# A minibinder against a Cellulomonas anti-sigma factor antagonist

The binder covered a mostly helical surface of an anti-sigma factor antagonist from Cellulomonas, where hydrophobic side chains and serines lay among arginines.

Target sequence: MTAQRTTSFTQAVHDRAVVVHAHGELDVSGAPAFRQALQDAVAAGRPQVVVDLAEVTFLDSAGLSVVFGAQRMLPVSQSMVLANVPERMRRMLRLAAVESVVEVHGPGDPQPWLDGS

Starting binder, 65 residues: SSPEEEERREDIEFLIRLFKSLLKLIEEEKGNPENPFFYEGIKLFARIVRRQIIKLEEEEEEEQQ

Structure prediction before any mutation:
């Protein structure tokens, strides 16, 4: 018996951002829940949708495709940010040119979306 | 070969695997009318990855000349 995934999402709404705290694996099995979490965050109507990756243990093409899909459906008044990207993932994201589409921040980077909470 | 050349080859191989996985997702989502925005996202990502592969392959060719 293996409790192999525990992909989960929580949401924190701030004045200028909605932060989606992702946990676990963002892959094909977690993609439906991830899509729903991002759709809910977009519907909250804040200027930034921030995906917090601090507790993400695995991220692949399915997970990144959810991010790209959500970015494509954003109103022009909104933008998407990937926050607390673990260093082990940072090279992969840079290589895949993810930073050309969404804003990417590592752990310890400033978090301006929290200003004015 | 140098560490930089080996790293670039590893990067190209990674991007090719990523591209193949995106092509598989495109095929799987093609007939799914309930998620058109995510289908467009997959296609956009695949185009970006393909361009990155081409870019790195061109850089490798230039350095070998």
């Amino acid at each position: 018996m293996t409790a192999q995934r525990t992909t989960s999402f929580t949401q924190a709404v701030h004045d200028r951002a909605v932060v989606v705290h992702a946990h676990g694996e963002l892959d094909v099995s977690g993609a439906p829940a991830f899509r729903q979490a991002l759709q809910d965050a977009v519907a909250a109507g804040r200027p930034q949708v921030v995906v917090d990756l601090a507790e993400v243990t695995f991220l692949d093409s399915a997970g990144l495709s959810v991010v790209f899909g959500a970015q494509r459906m954003l109103p022009v008044s909104q933008s998407m940010v990937l926050a607390n990207v673990p260093e082990r993932m940072r090279r992969m994201l840079r290589l895949a040119a993810v930073e050309s589409v969404v804003e990417v921040h590592g752990p310890g980077d400033p978090q301006p979306w929290l200003d004015g909470s | 070969s140098s560490p930089e050349e080996e790293e670039r080859r590893e990067d190209i191989e990674f991007l090719i695997r990523l591209f193949k996985s995106l092509l598989k997702l495109i095929e799987e989502e093609k007939g799914n009318p309930e998620n058109p925005f995510f289908y467009e996202g997959i296609k956009l990502f695949a185009r970006i990855v393909r361009r990155q592969i081409i870019k790195l392959e061109e850089e490798e060719e230039e350095e070998q000349q």

The binder's first helix lay against target Ser61, Arg91, Met92 and Leu95. Its second crossed target Ser65 and Phe68, reaching from Arg35 to Ala97 on that surface. All structures and effects on binding described here came from computation, not experiment.

Each step made substitutions in the current lead, the best binder up to that point. Residues belong to the binder unless assigned to the target.

## 1. Positions 22 and 45

With asparagine in place of Leu22 and histidine in place of Phe45, the binder was predicted to perform on a par with the starting design. Asn22, in the first helix, turned a glancing contact with target Ser65 into a hydrogen bond. His45, in the second, kept target Phe68 but lost target Leu64, Ser65 and Ala96. Gain and loss may have cancelled, and neither substitution was kept.

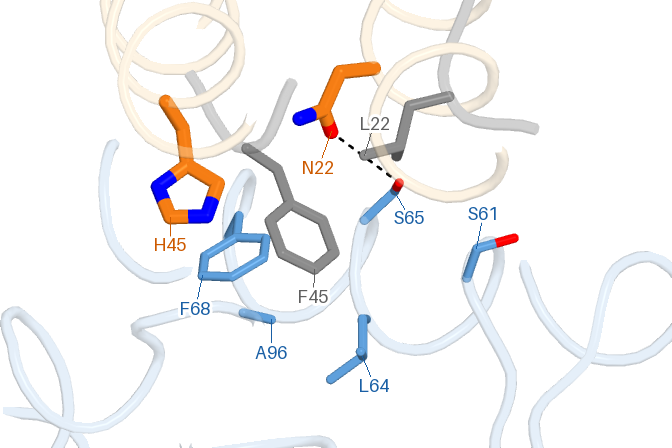
Histidine in place of Phe45 and asparagine in place of Leu22 (old side chains gray, new orange), with target Ser61, Leu64, Ser65, Phe68 and Ala96 (blue). The close-ups each come from a single predicted structure, whose polar contacts are dashed; only those that persist from model to model count as bonds in the text.

## 2. Positions 45 and 48

With glutamine in place of Phe45 and leucine in place of Ile48, computed binding strength seemed level with the current lead. Gln45 touched target Phe68 and hydrogen-bonded to the backbone of target Ala96, while position 48 lost its hold on target Phe68. The binder shifted, bringing Leu18 against that ring, perhaps in compensation. The starting design stayed.

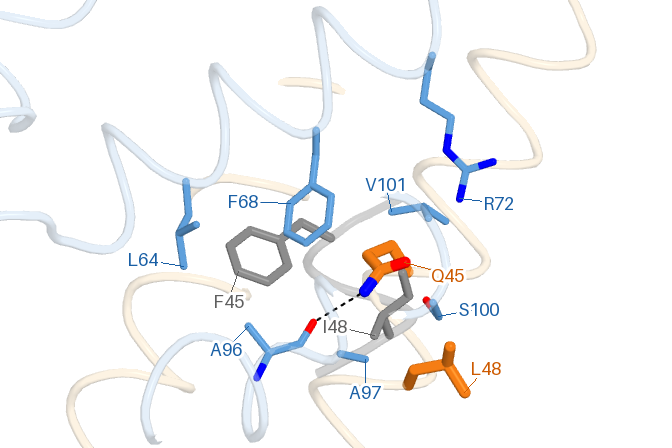
Glutamine in place of Phe45 and leucine in place of Ile48, with target Leu64, Phe68 and Ala96.

## 3. Positions 15 and 21

Given phenylalanine in place of Leu15 and asparagine in place of Ser21, recognition of the target was expected to deteriorate. On the first helix, Leu15 had rested against target Leu95, and Ser21 had hydrogen-bonded to target Ser61. The variant could not be placed reliably, leaving the cause unclear, and it was dropped.

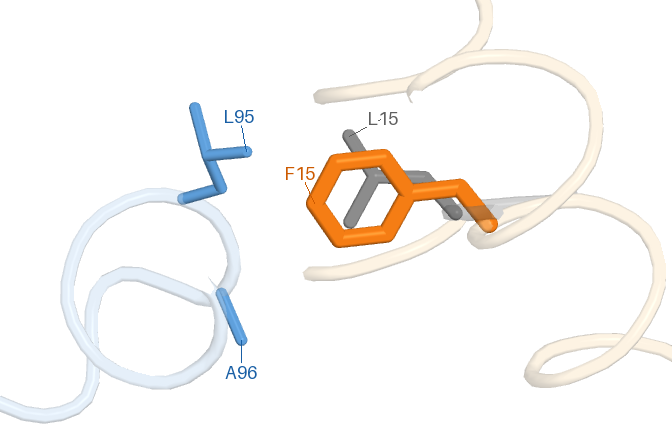
Phenylalanine in place of Leu15, with target Leu95 and Ala96.

## 4. Position 45

The variant with leucine in place of Phe45 seemed, as modelled, to bind far more strongly than the current lead. Leu45 retained target Leu64 and Phe68 while releasing target Ser65 and Ala96. Elsewhere, Leu25 reached target Ser61, and Phe38 exchanged target Gly69 for target Ala31 and Ser65. A smaller but still hydrophobic side chain probably let the helices seat better. This became the current lead.

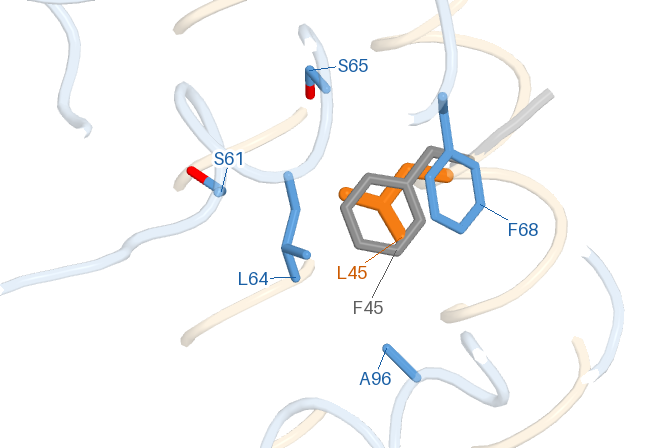
Leucine in place of Phe45, with target Leu64, Ser65, Phe68 and Ala96.

## 5. Positions 10 and 45

The predicted verdict on arginine in place of Glu10 and glutamine in place of Leu45 was much worse binding. Arg10, in the first helix, lost a backbone hydrogen bond with target Arg91. Gln45 bonded to the backbone of target Ala96 but gave up target Leu64, and a shift of the binder broke the bond between Ser21 and target Ser61. Lost hydrophobic contact may have contributed. Both substitutions were discarded.

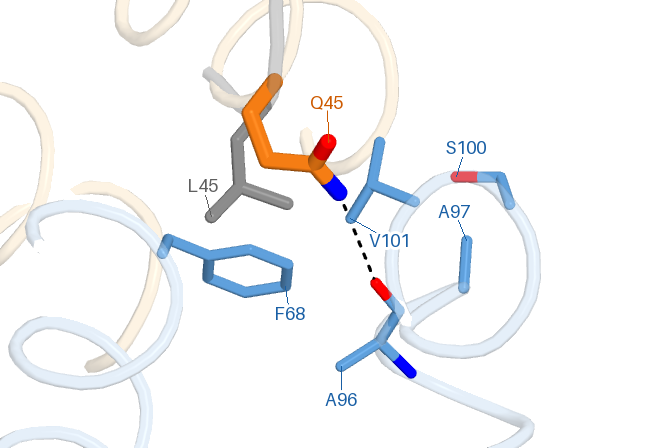
Glutamine in place of Leu45, with the old binder laid onto the new pose beside target Phe68 and Ala96.

## 6. Position 41

Tyrosine in place of Gly41 registered as a large computed regression from the current lead. This second-helix glycine had just grazed target Ser65, Phe68 and Gly69, and the variant yielded no dependable bound structure. Having no side chain, glycine lets helices approach closely, so there was probably no room for a ring. Gly41 stayed.

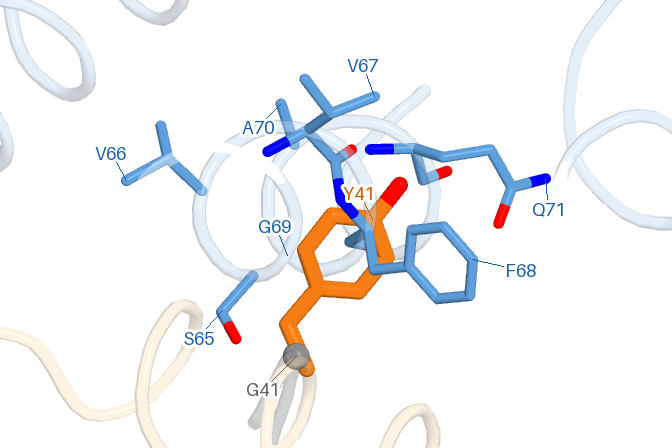
Tyrosine in place of Gly41, laid onto the earlier design's pose, with target Ser65, Phe68 and Gly69.

## 7. Positions 44 and 48

The form with tyrosine in place of Leu44 and glutamate in place of Ile48 was predicted to perform far worse than the current lead. Both original side chains had leaned on target Phe68, with Leu44 also meeting target Arg72. The variant's placement was uncertain, but extra bulk or a charge could have disturbed this hydrophobic cluster. Neither was kept.

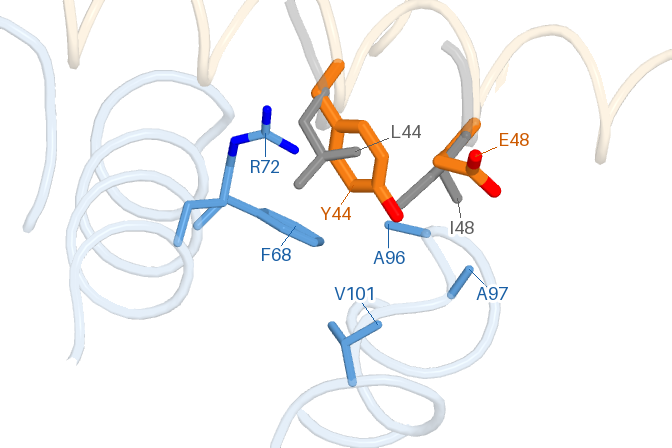
Glutamate in place of Ile48 and tyrosine in place of Leu44, with target Phe68, Arg72 and Val101.

## 8. Positions 37 and 49

With tyrosine in place of Phe37 and isoleucine in place of Val49, modelled binding strength seemed far lower than for the current lead. Along the second helix, Ile49 gained firmer contact with target Ala96, but Tyr37 lost target Met73. The binder moved, undoing the contacts that Leu25 and Phe38 had gained in step 4, which may explain the cost. The pair was set aside.

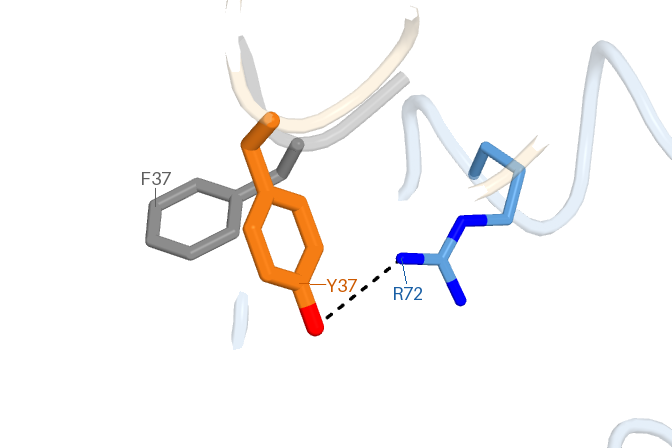
Tyrosine in place of Phe37, with the old binder laid onto the new pose beside target Arg72.

## 9. Positions 35 and 37

Given alanine in place of Asn35 and aspartate in place of Phe37, recognition was expected to improve. In the binder's loop, Ala35 still lay against target Arg35, though without asparagine's hydrogen bond. Asp37 traded hydrophobic contact with target Met73 for a salt bridge to that same arginine. Charge pairing plausibly helped, although neither substitution was tested alone. Both entered the current lead.

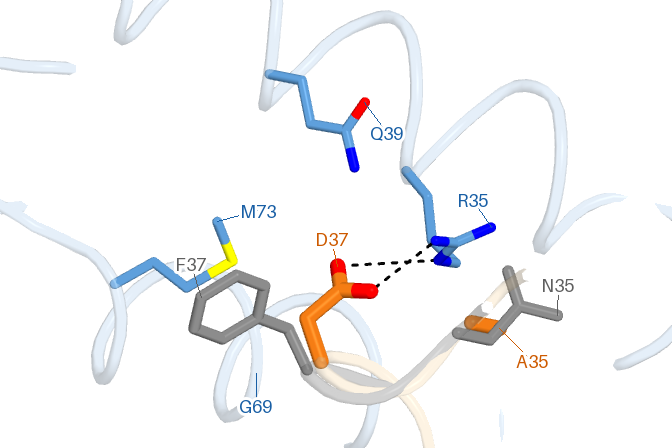
Aspartate in place of Phe37 and alanine in place of Asn35, with target Arg35, Gln39 and Met73.

## 10. Positions 15 and 42

The variant with phenylalanine in place of Leu15 and leucine in place of Ile42 seemed, by prediction, to bind far less strongly than the current lead. Leu15 had contacted target Leu95, and Ile42 target Ser65, but no trustworthy arrangement emerged for their replacements. Together with step 3, this suggested, without proving it, that a ring fitted poorly at position 15. The lead was unchanged.

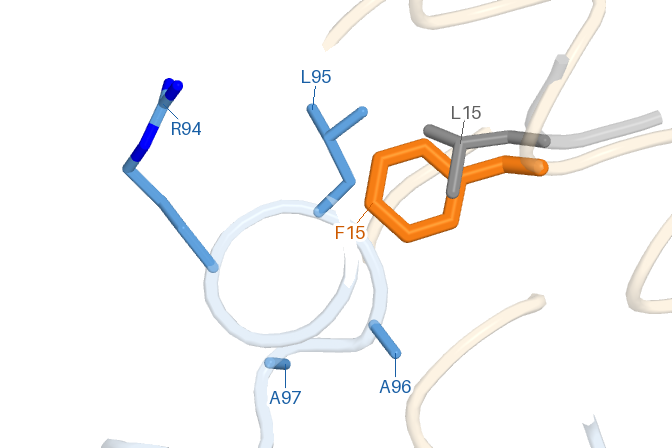
Phenylalanine in place of Leu15, with target Arg94, Leu95, Ala96 and Ala97.

## 11. Positions 25 and 44

The computed verdict on tryptophan in place of Leu25 and methionine in place of Leu44 was sharply worsened binding. Trp25, in the first helix, kept target Ala62 but moved from target Ser61 to Ser65, while Met44 only brushed target Phe68 and Arg72. The binder shifted, possibly to accommodate the large ring. Glu7 gained a salt bridge to target Arg91, but Asp37 lost its own to target Arg35. Neither substitution was retained.

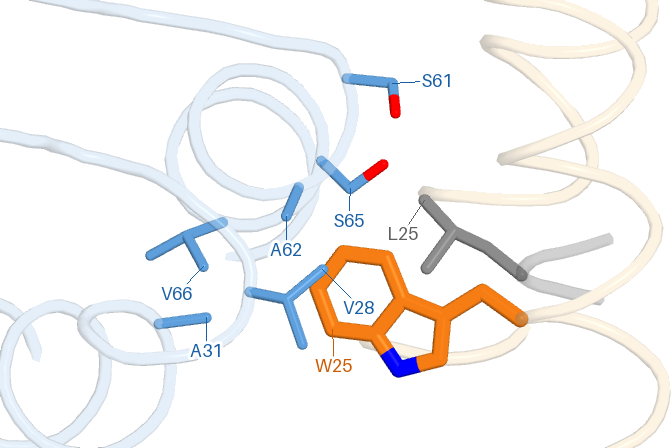
Tryptophan in place of Leu25, with target Ser61, Ala62 and Ser65.

## 12. Positions 22 and 38

Alanine in place of Leu22 with tyrosine in place of Phe38 marked a predicted improvement on the current lead. Ala22 largely withdrew from target Ser61, and Tyr38 covered the same patch as phenylalanine: target Ala31, Arg35, Ala62, Ser65 and Val66. Leu44 newly reached target Val101, but the contacts did not reveal which substitution helped. Both were carried forward.

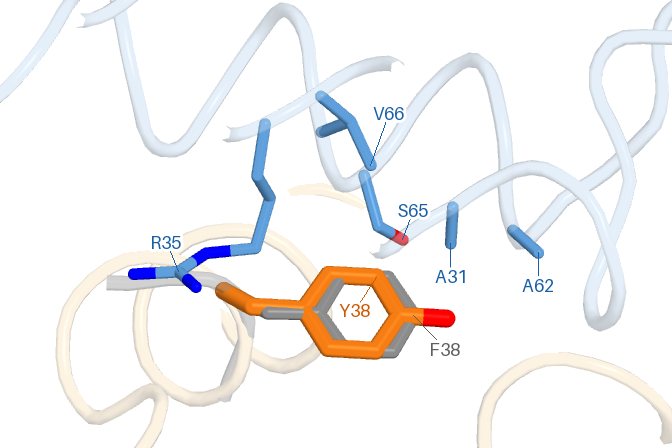
Tyrosine in place of Phe38, with target Ala31, Arg35, Ala62, Ser65 and Val66.

## 13. Position 18

With methionine in place of Leu18, the binder's modelled performance was on a par with the current lead. This first-helix side chain switched from target Ser61 to target Met92, apparently an even exchange for a flexible hydrophobic residue of similar size. Leu18 remained.

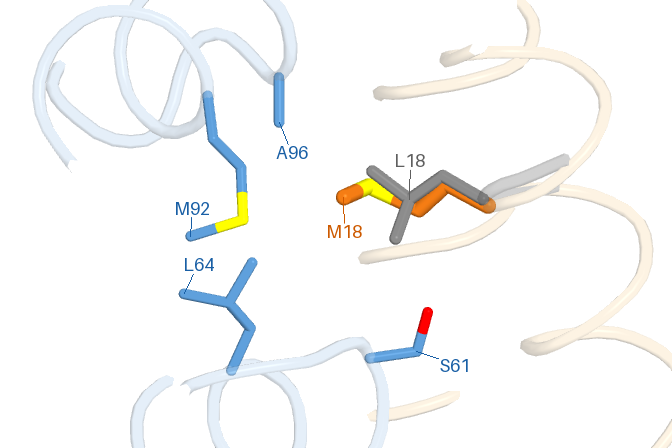
Methionine in place of Leu18, with target Ser61, Leu64, Met92 and Ala96.

## 14. Positions 48 and 60

With serine in place of Ile48 and leucine in place of Glu60, predicted binding strength was far lower than for the current lead. Ile48 had lightly touched target Phe68, Ala96, Ala97, Ser100 and Val101, whereas Glu60, farther along the helix, had no lasting contact. The variant's binding mode was unresolved, but a small polar serine facing that mostly nonpolar patch seemed the likelier cause. Both were dropped.

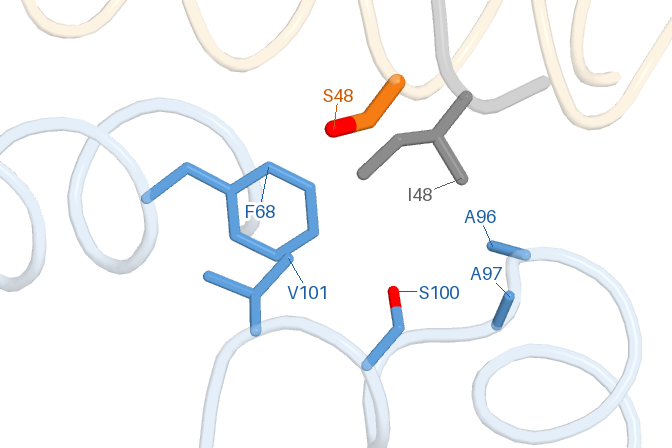
Serine in place of Ile48, laid onto the earlier design's pose, with target Phe68, Ala97 and Val101.

## 15. Position 41

Given alanine in place of Gly41, recognition was expected to deteriorate severely. As with tyrosine, the binder could not be positioned with any certainty. Even a methyl group appeared too large for the close approach to target Ser65, Phe68 and Gly69, and glycine was retained.

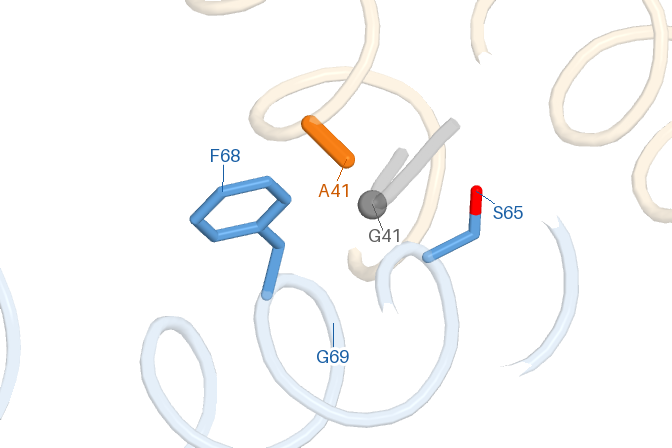
Alanine in place of Gly41, with target Ser65, Phe68 and Gly69.

## 16. Positions 19 and 34

The variant with tyrosine in place of Phe19 and alanine in place of Glu34 seemed, as computed, to bind about as strongly as the current lead. Neither ring at position 19 engaged the target steadily, and loop position 34 only skimmed target Arg35 in either form, which probably explained the tolerance. Glu7 picked up contact with target Arg91, but the lead stood.

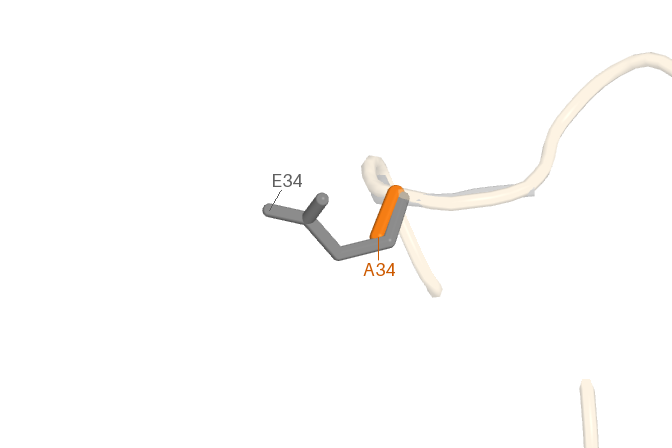
Alanine in place of Glu34, with no target residue near enough to be drawn.

## 17. Positions 34 and 45

For lysine in place of Glu34 and phenylalanine in place of Leu45, the predicted verdict was worsened binding. Lys34 lost a faint contact with target Arg35, perhaps through charge repulsion. Phe45 met target Ser61, Leu64 and Phe68 as leucine had, while Leu18 swapped its packing against target Ser61 for a backbone hydrogen bond. The result agreed with step 4's preference for leucine, though lysine may have contributed. Neither was adopted.

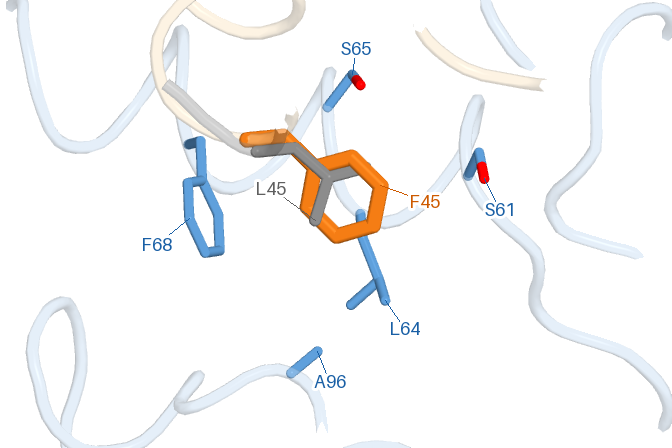
Phenylalanine in place of Leu45, with target Ser61, Leu64 and Phe68.

## 18. Position 52

Leucine in place of Gln52 amounted to a large modelled regression from the current lead. From the second helix, Gln52 had hydrogen-bonded to the backbone of target Leu95 and rested on target Ala97. No reliable complex emerged, but leucine's side chain cannot form that bond, suggesting that the amide served as an anchor. Gln52 stayed.

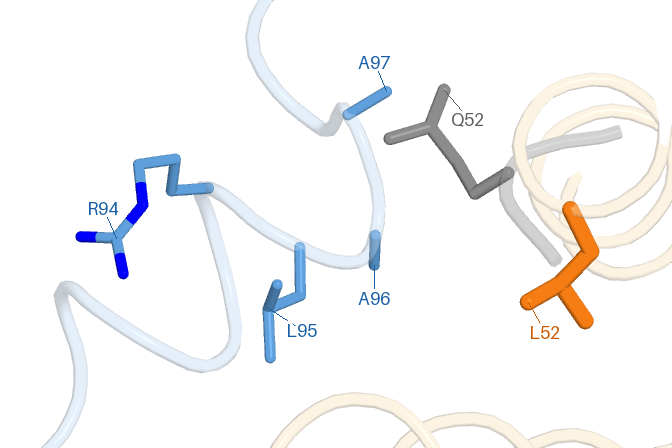
Leucine in place of Gln52, laid onto the earlier design's pose, with target Leu95 and Ala97.

## 19. Positions 14 and 34

The form with aspartate in place of both Phe14 and Glu34 was predicted to perform on a par with the current lead. Asp14 exchanged the first helix's aromatic contact with target Met92 and Leu95 for a salt bridge to target Arg91, and Asp34 made a backbone hydrogen bond with target Arg35. Polar gains may have offset the hydrophobic loss. The pair was not kept.

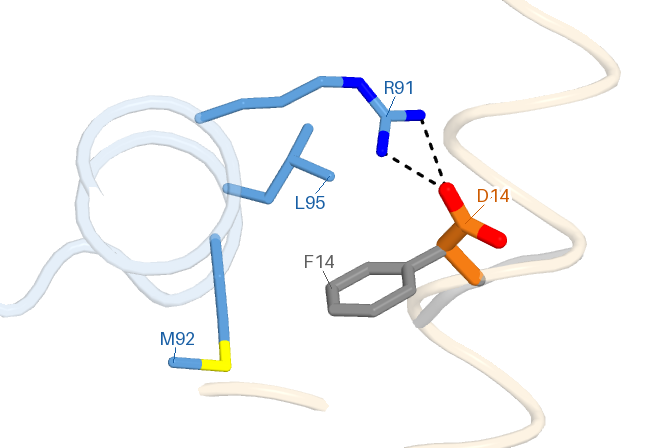
Aspartate in place of Phe14, with target Arg91, Met92 and Leu95.

## What this target wants from a binder

The best design came from step 12 and was predicted to bind far better than the start, with a confidently modelled interface. It carried Ala22, Ala35, Asp37, Tyr38 and Leu45.

Final sequence: SSPEEEERREDIEFLIRLFKSALKLIEEEKGNPEAPDYYEGIKLLARIVRRQIIKLEEEEEEEQQ

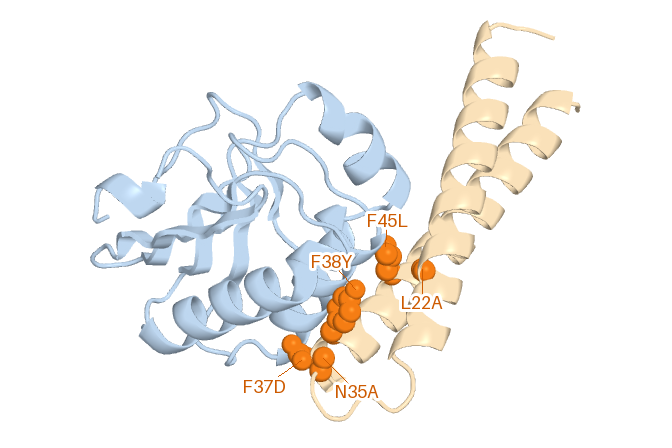
The whole final complex, with the target pale blue, the binder pale orange and side chains that differ from the start as orange spheres.

The predictions favored aliphatic side chains around target Phe68: Leu44, Ile48 and, most clearly, leucine at position 45. They also favored glycine at 41, an aromatic ring at 38 over target Ala31 and Val66, and glutamine at 52 to bond with the target backbone. Near target Arg35, they preferred acidic Asp37 together with small Ala35.

On the first helix, the favored design paired Asp11 with target Arg91, set Phe14 and Leu15 against target Leu95, and surrounded target Ser61 with Leu18, Leu25 and hydrogen-bonding Ser21. Positions 14, 18, 19 and 34 showed some tolerance.

The predictions argued most directly against adding a side chain at 41 or losing the amide at 52. On the weaker evidence of paired substitutions, they also disfavored large rings at 15, 25 and 44, and polar or charged residues at 48.